Side-chain substitutions in a minibinder against a bacterial acyltransferase

The target was a bacterial acyltransferase, possibly a single domain of it. Its site spanned a largely hydrophobic, helical N-terminal region and neighboring loops rich in aromatic and polar residues.

Target sequence: MHHHLYRLIRRVAHIPSFWIYRYIIGYKIDKTTYVSFNALLDRSNPGGIVIGAYSIVTARAVVLAHDYVRNIRCTTIIGSNCFIGVGAIILPGVTIGDGSIVGAGSVVTRDVPPSSLVVGNPARVLREITVGKYGKLIGQ

Starting binder, 83 residues with four helices: DDDDDDEDAEYFEKELLEEIEIAKENPGDEDQVEVGQRLLKIFRRFRKNGLSEEDQQEFVEIIKEHFLGSDEFDEFADYFLNN

Co-folded model of the target and the binder:
Amino acid sequence: MHHHLYRLIRRVAHIPSFWIYRYIIGYKIDKTTYVSFNALLDRSNPGGIVIGAYSIVTARAVVLAHDYVRNIRCTTIIGSNCFIGVGAIILPGVTIGDGSIVGAGSVVTRDVPPSSLVVGNPARVLREITVGKYGKLIGQ
Amino acid sequence: DDDDDDEDAEYFEKELLEEIEIAKENPGDEDQVEVGQRLLKIFRRFRKNGLSEEDQQEFVEIIKEHFLGSDEFDEFADYFLNN
Repeated sequence: MHHHLYRLIRRVAHIPSFWIYRYIIGYKIDKTTYVSFNALLDRSNPGGIVIGAYSIVTARAVVLAHDYVRNIRCTTIIGSNCFIGVGAIILPGVTIGDGSIVGAGSVVTRDVPPSSLVVGNPARVLREITVGKYGKLIGQ
Repeated sequence: DDDDDDEDAEYFEKELLEEIEIAKENPGDEDQVEVGQRLLKIFRRFRKNGLSEEDQQEFVEIIKEHFLGSDEFDEFADYFLNN
């Protein structure tokens, strides 16, 4: 019995948050990506939330994939090696390019190019950056 | 099969430890640190002595409280208990 339960846990929950997000809720989040319990990922269209490898979605960040006002379900994409700052809001259908940082409290209304730091409401590209895993700046 | 279990156990523990460390680096995620540490203790006891009824109940409570709404939980519980 214990070996069967262990094998079940192994097969369905390599990382508890990843397995639950991917196979129970339906989010398409890479297993290496960290999502704060205190972030709000849109449950109304979970198949529309896609997050690449080695990204961080921090506390109070909001990732939307359903334009309720227009009744449109969208695909919202956060690339790999991204950092989504505290309290940032990613609007439905936005793509955040790989290696980008969204500043705290920013409201992202349009696609973000790769390797970009964006800030503000509406968010604008402040500058180009180079990051490693989890959005950590390289070469300051 | 037994070799696979050991390899997966090491992988699972490594990934859980990494998730805990990332949570510690994120202000406001103290609940995620605590949940991760509770899961780690359950997993280590499971590897050592098998899963007690008390640990099974705690695992289910963690999943319900932190990961699933009521509908998703019922689906998970059915899968977990039947497989």

The structures and binding effects described here were computed, so they are plausible estimates and not measurements. Each round made substitutions in the binder and was compared with the baseline, the best design up to that point.

1. Y11E, F12W, E25S and G28L together were expected to reduce affinity. Binder Tyr11 and Phe12 had rested on the target loop around His14, Glu25 had formed a salt bridge with target Lys136, and the Gly28 backbone had hydrogen-bonded to target Asn38. The variant could not be placed reliably, leaving the cause open.

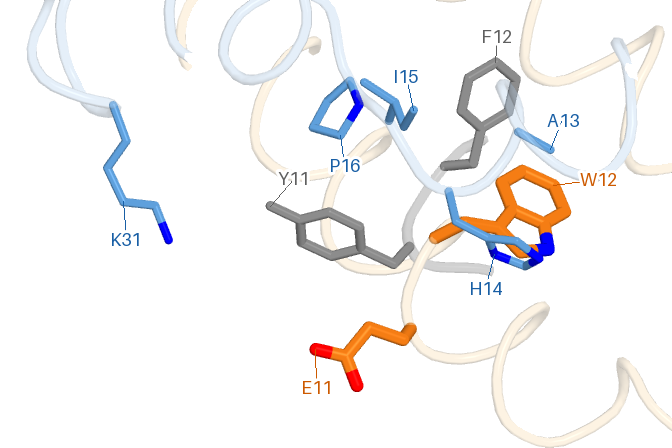
F12W and Y11E near target His14, Pro16 and Lys31, with old side chains gray, new ones orange and target residues blue. In every panel, a dashed line is a polar contact in that particular model; some don't hold up in repeat predictions, and the text doesn't count them.

2. D8Y, E25Q, D29Y and F67D gave a predicted loss, with no dependable binding mode. Binder Asp29 had hydrogen-bonded to target Tyr34, Ser36 and Asn38, while Phe67 had lain against target Pro16, Ser17, Ile20 and Phe37. A carboxylate may have suited that mostly nonpolar surface poorly.

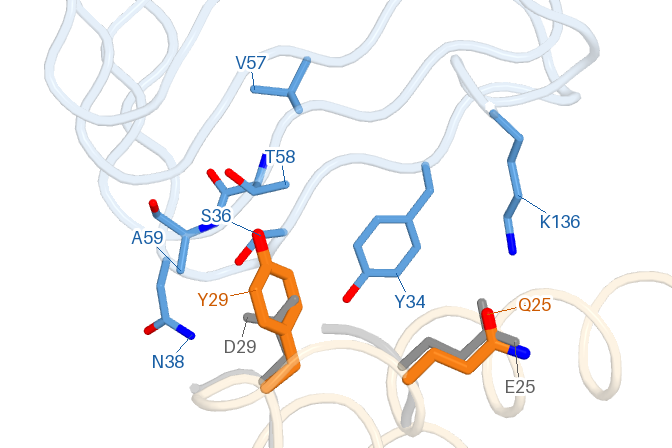
D29Y and E25Q overlaid on the earlier pose, near target Tyr34, Ser36, Asn38 and Lys136.

3. A9S with I22G was expected to reduce affinity. Binder Ala9 had no consistent partner, but Ile22 had packed against target Tyr34 and Tyr134. Glycine removes that side chain and tends to destabilize helices, either of which could explain the uncertain placement.

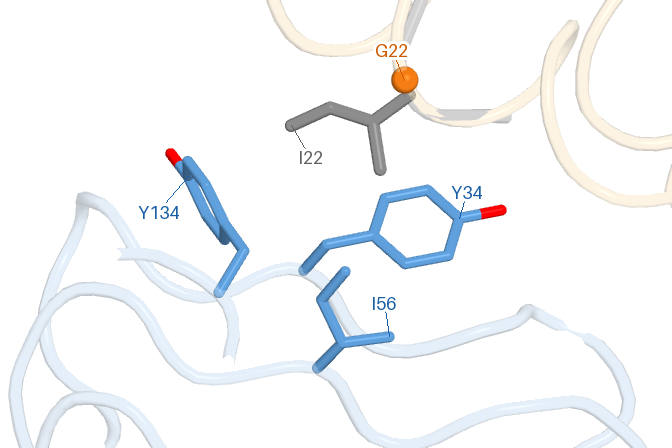
I22G overlaid on the earlier pose, near target Tyr34, Ile56 and Tyr134.

4. I22W, Q32W, F67E and Y79M produced a predicted loss, and the complex was poorly defined. Binder Gln32 had hydrogen-bonded to target Tyr34 and the backbone of Val35 and Phe37. Tryptophan probably could not reproduce this network, although the acid at 67 or the bulk at 22 may also have mattered.

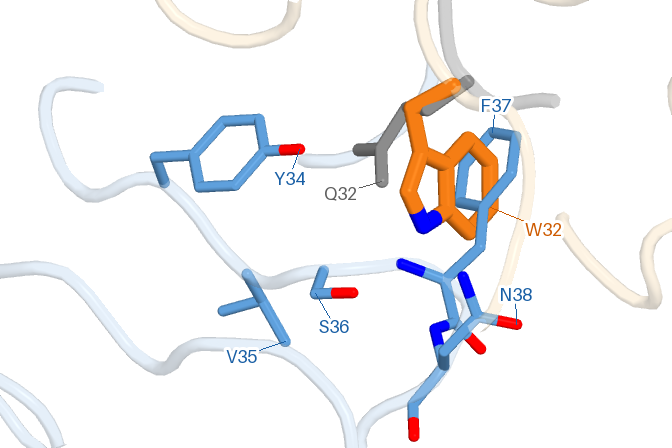
Q32W overlaid on the earlier pose, beside target Tyr34 through Asn38.

5. D4S and D8P were expected to reduce affinity, and yielded no trustworthy pose. Binder Asp4 had no regular contact and Asp8 only grazed target Arg10, so contacts explained little. Proline may have disturbed the first helix.

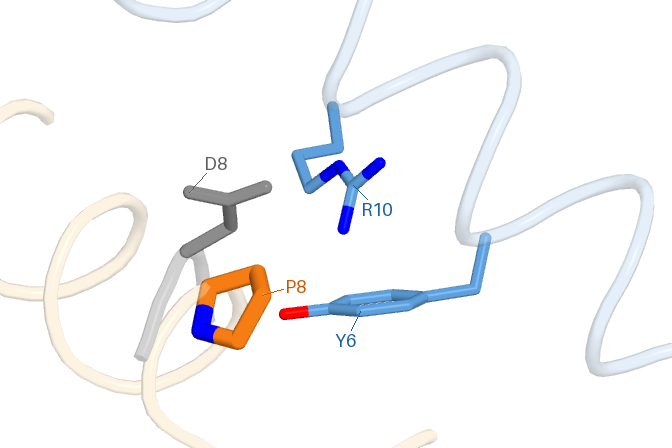
D8P overlaid on the earlier pose, near target Tyr6 and Arg10.

6. Combining F12D, A23F, P27S and Q32Y brought a predicted loss. The set traded a packing ring at binder position 12 for a charge, and put large rings where binder Ala23 and Gln32 had met target Tyr34. Crowding was plausible, but no reliable structure emerged to show it.

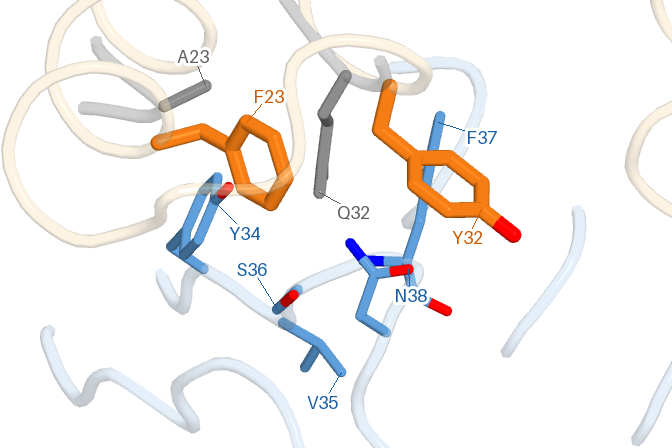
Q32Y and A23F overlaid on the earlier pose, beside target Tyr34 through Asn38.

7. D5S and N83L left predicted affinity about unchanged. The binder adopted a different pose: Ser5 met target Trp19 and Tyr23, replacing the salt bridge from Asp5 to target Arg10, and Leu83 reached target Ile20. The new arrangement offered no clear advantage, so the starting design remained the baseline.

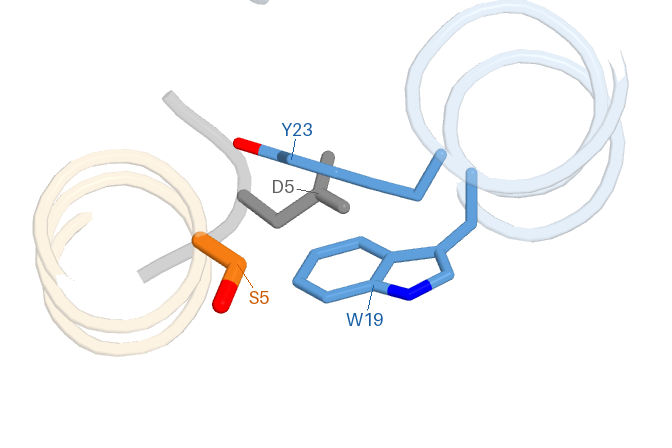
D5S near target Trp19 and Tyr23, with the old binder overlaid on the new pose.

8. D4E, A9F, E15R and E19R were expected to reduce affinity. Binder Glu15 and Glu19 had lain against target Ile15 and Tyr34, respectively. Reversing both charges beside a target region rich in basic residues may have been unfavorable, though the variant's position was too uncertain to tell.

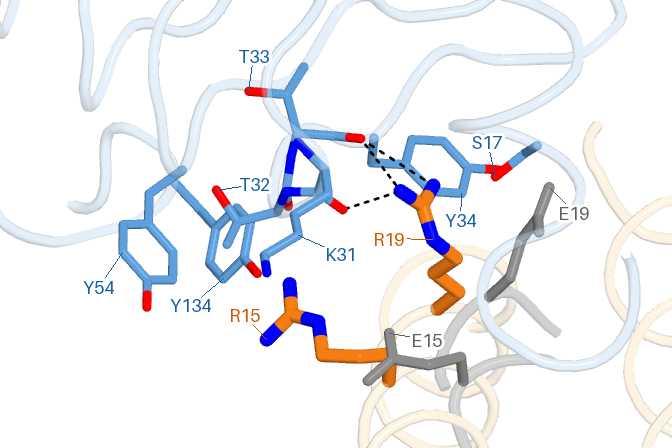
E19R and E15R near target Lys31, Thr32, Tyr34 and Tyr134.

9. E19H, L39Q, H66Y and F67Y gave a large predicted gain and became the baseline. Binder His19 kept the contact with target Tyr34, added Phe18 and hydrogen-bonded to the Thr32 backbone. Binder Gln39 hydrogen-bonded to target Ser17, where leucine had packed on Pro16. Binder Tyr66 stayed against target Phe37, while Tyr67 exchanged target Pro16 and Ile20 for Phe18 and Tyr21 and made a backbone hydrogen bond to target Arg43. The pose shifted, bringing binder Tyr11, Phe12 and Glu15 onto target Trp19. Side chains able both to pack and to hydrogen-bond seemed to suit this mixed surface, but no single substitution could be credited.

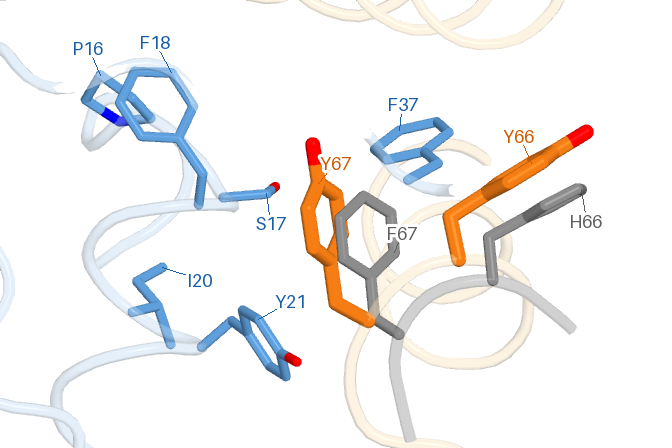
F67Y and H66Y near target Ser17, Phe18, Tyr21 and Phe37.

10. E25K, F59L, A77R and L81F were expected to reduce affinity. Binder Lys25 lost the salt bridge to target Lys136, and the smaller Leu59 kept target Ile9 and Ala13 but no longer reached Val12 or Ile20. These losses apparently outweighed the added contact between binder Phe81 and target Leu5.

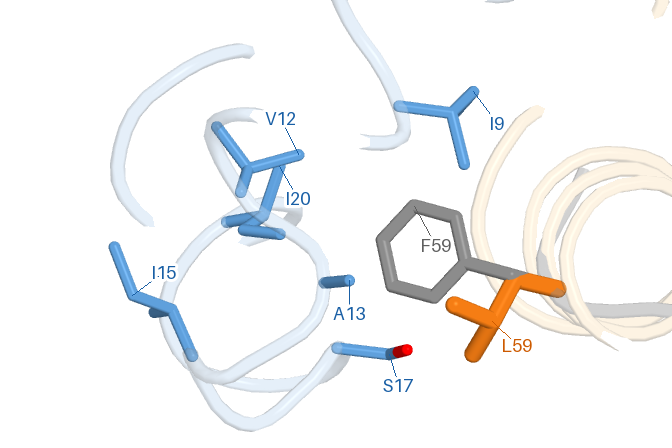
F59L near target Ile9, Val12, Ala13 and Ile20.

11. A variant carrying F12L, H19M, Q57Y and Y66W showed a large predicted loss. Binder Met19 gave up target Phe18 and the hydrogen bond to Thr32, while binder residues 11, 12 and 15 all left target Trp19. Binder Trp66 still met target Phe37, so the lost aromatic packing along the first helix seemed the likelier cause.

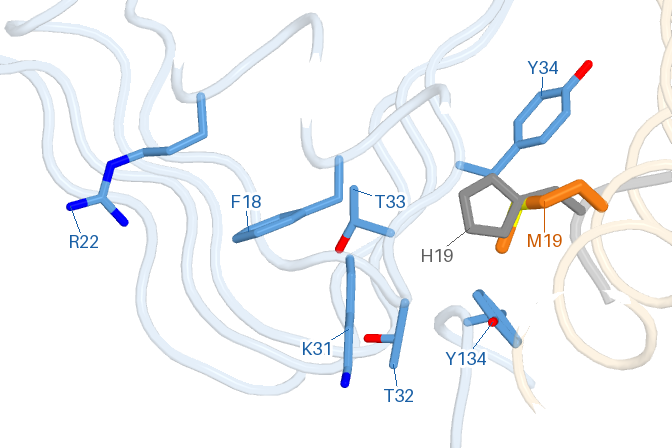
H19M near target Phe18, Thr32 and Tyr34.

12. N26Y with F76V was expected to enhance affinity, and the pair joined the baseline. Binder Asn26 had only brushed target Ile56, Thr58 and Phe83, whereas Tyr26 packed against them. Binder Val76 kept target Ile24 but lost Ile20, and binder Leu51 gained contact with target Tyr6. The larger ring at 26 probably covered an underused patch, although it was not tested alone.

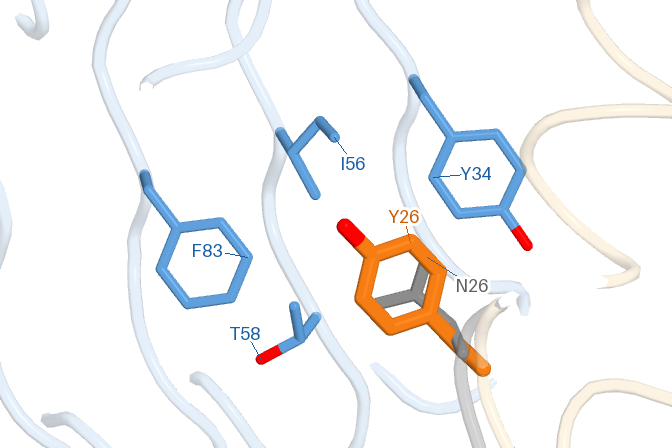
N26Y near target Ile56, Thr58 and Phe83.

13. F59W and I62L led to a large predicted loss. Binder Trp59 retained only Val12 from the phenylalanine's target partners, and Leu62 made no lasting contact. The pose shifted and the first helix lost target Trp19, suggesting that the indole fitted poorly.

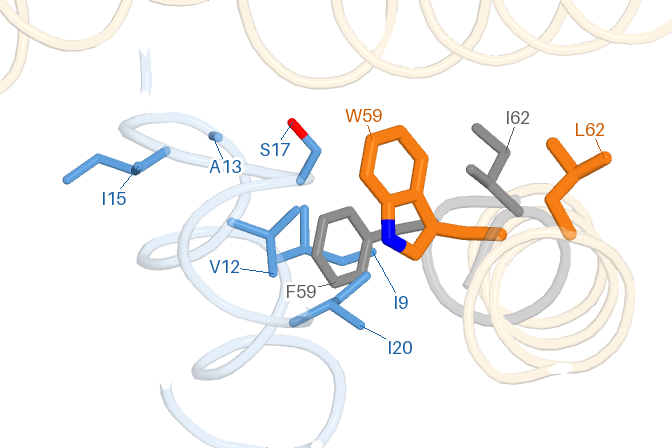
F59W and I62L near target Ile9, Val12, Ala13 and Ile20.

14. D6E and F59Y were expected to reduce affinity sharply. Binder Tyr59 hydrogen-bonded to the backbone of target Val12 and Ile15 but lost Ile9 and Ile20. Since binder position 6 made no steady contact either way, the likelier explanation was that the hydroxyl drew the ring off its hydrophobic seat.

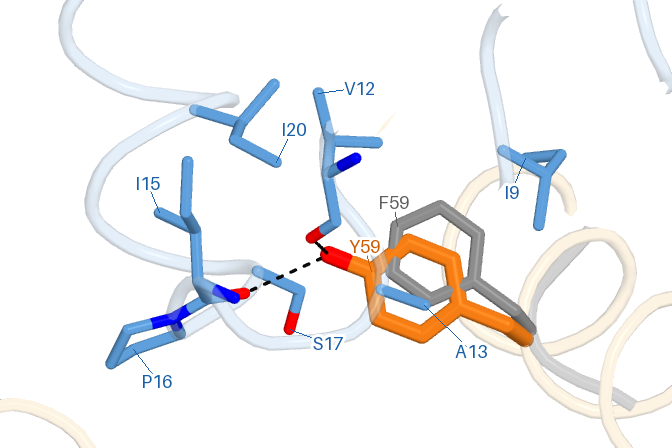
F59Y near target Ile9, Val12, Ile15 and Ile20.

15. Y11E with N82D caused a large predicted loss. Binder Glu11 abandoned the tyrosine's contact with target Trp19, and as the pose shifted, binder Phe12 and Glu15 lost it too. Binder position 82 had no consistent partner, which suggested that the ring at 11 helped hold the first helix in place.

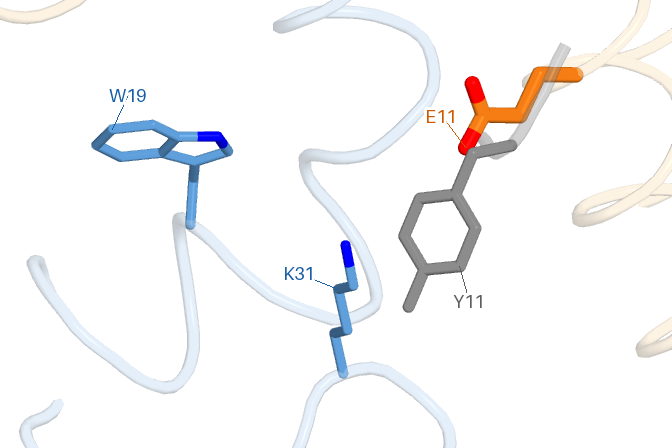
Y11E near target Trp19 and Lys31.

16. H19Y, F43I, F46Y and F73M were expected to reduce affinity. Binder Tyr19 preserved the histidine's packing, but Ile43 lost target Ile15 and Pro16, and Tyr46 lost target Arg10 and Ala13. Binder Leu51 also left target Tyr6 and Ile9. New contacts from binder Met73 to target Leu5 and Tyr6 apparently did not compensate.

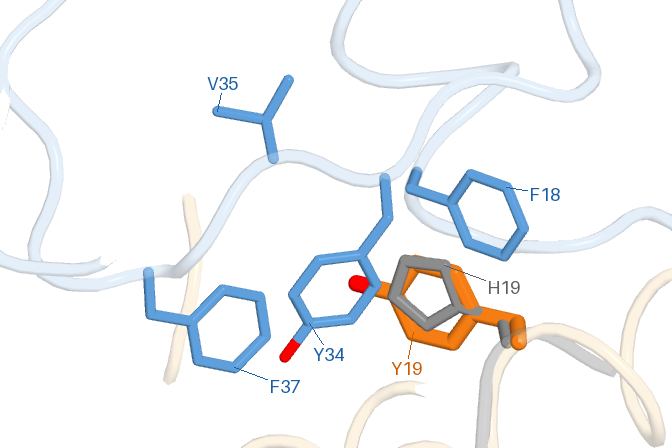
H19Y near target Phe18, Tyr34 and Phe37.

17. F43A, L51F, V60I and L81A resulted in a large predicted loss. Binder Ala43 and Ala81 scarcely reached the target, and Phe51 kept only target Ala13, giving up Tyr6, Ile9 and Arg10. Although binder Ile60 added target Tyr6, the thinner packing overall probably accounted for the result.

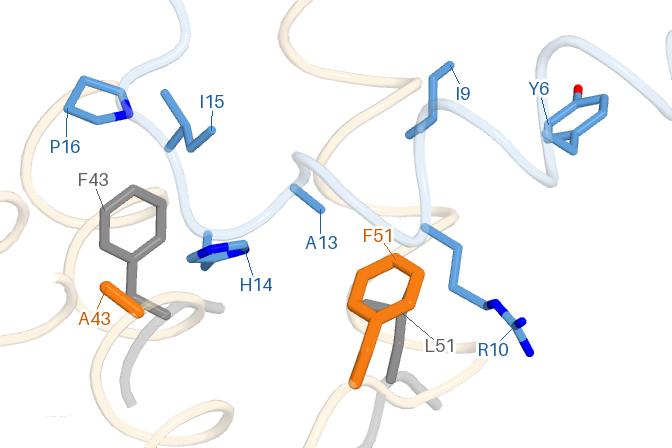
L51F and F43A near target Tyr6, Arg10, Ala13 and His14.

18. Q32Y, L51W, L68M and E72W were expected to reduce affinity greatly, and no credible pose remained. The set replaced the hydrogen-bonding binder Gln32, the leucines that packed on target Tyr6 and Tyr21, and the salt bridge from binder Glu72 to target Arg43. Their separate costs could not be resolved.

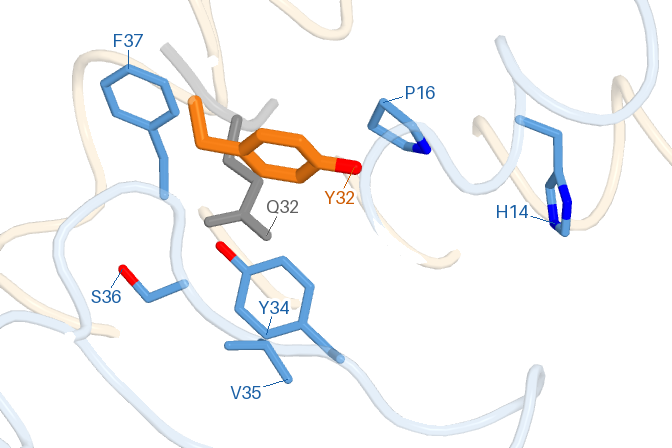
Q32Y near target Tyr34, Val35, Ser36 and Phe37.

The best design was that of round 12, carrying E19H, N26Y, L39Q, H66Y, F67Y and F76V. It had a confidently modelled interface and a large predicted gain over the start.

Final binder: DDDDDDEDAEYFEKELLEHIEIAKEYPGDEDQVEVGQRQLKIFRRFRKNGLSEEDQQEFVEIIKEYYLGSDEFDEVADYFLNN

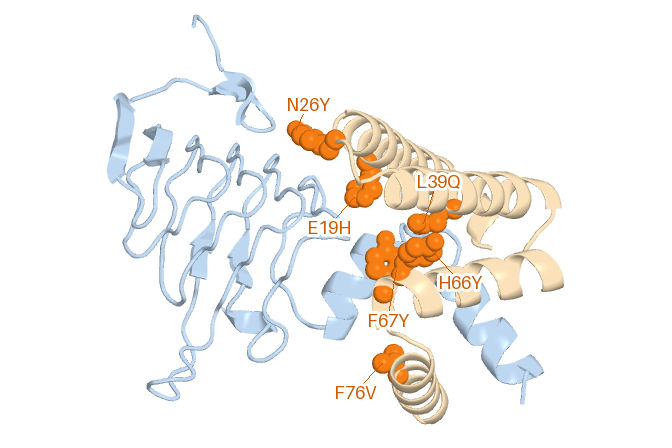
The final complex, with the target pale blue, the binder pale orange and side chains changed from the start as orange spheres.

For this target, the predictions favored broad aromatic and hydrophobic coverage, although most positions were changed only in groups. Binder Tyr11 and Phe12 covered target Trp19, His19 met target Phe18 and Tyr34, Tyr26 lay on target Ile56, Thr58 and Phe83, and Tyr66 and Tyr67 met target Phe37. Along the target's N-terminal helix and following loop, the preferred binder residues were Phe43, Phe46, Leu51 and Phe59. Fit appeared especially strict at 59, where variants with leucine, tryptophan or tyrosine all fared worse.

The favored polar residues had specific partners: binder Asp29 and Gln32 at the target loop from Tyr34 to Asn38, Gln39 at target Ser17, and Glu25 and Glu72 opposite target Lys136 and Arg43. The predictions argued against acids in place of the rings at binder positions 11, 12 and 67, bulky aromatics at 32 and 51, and trimming packed side chains to alanine or glycine.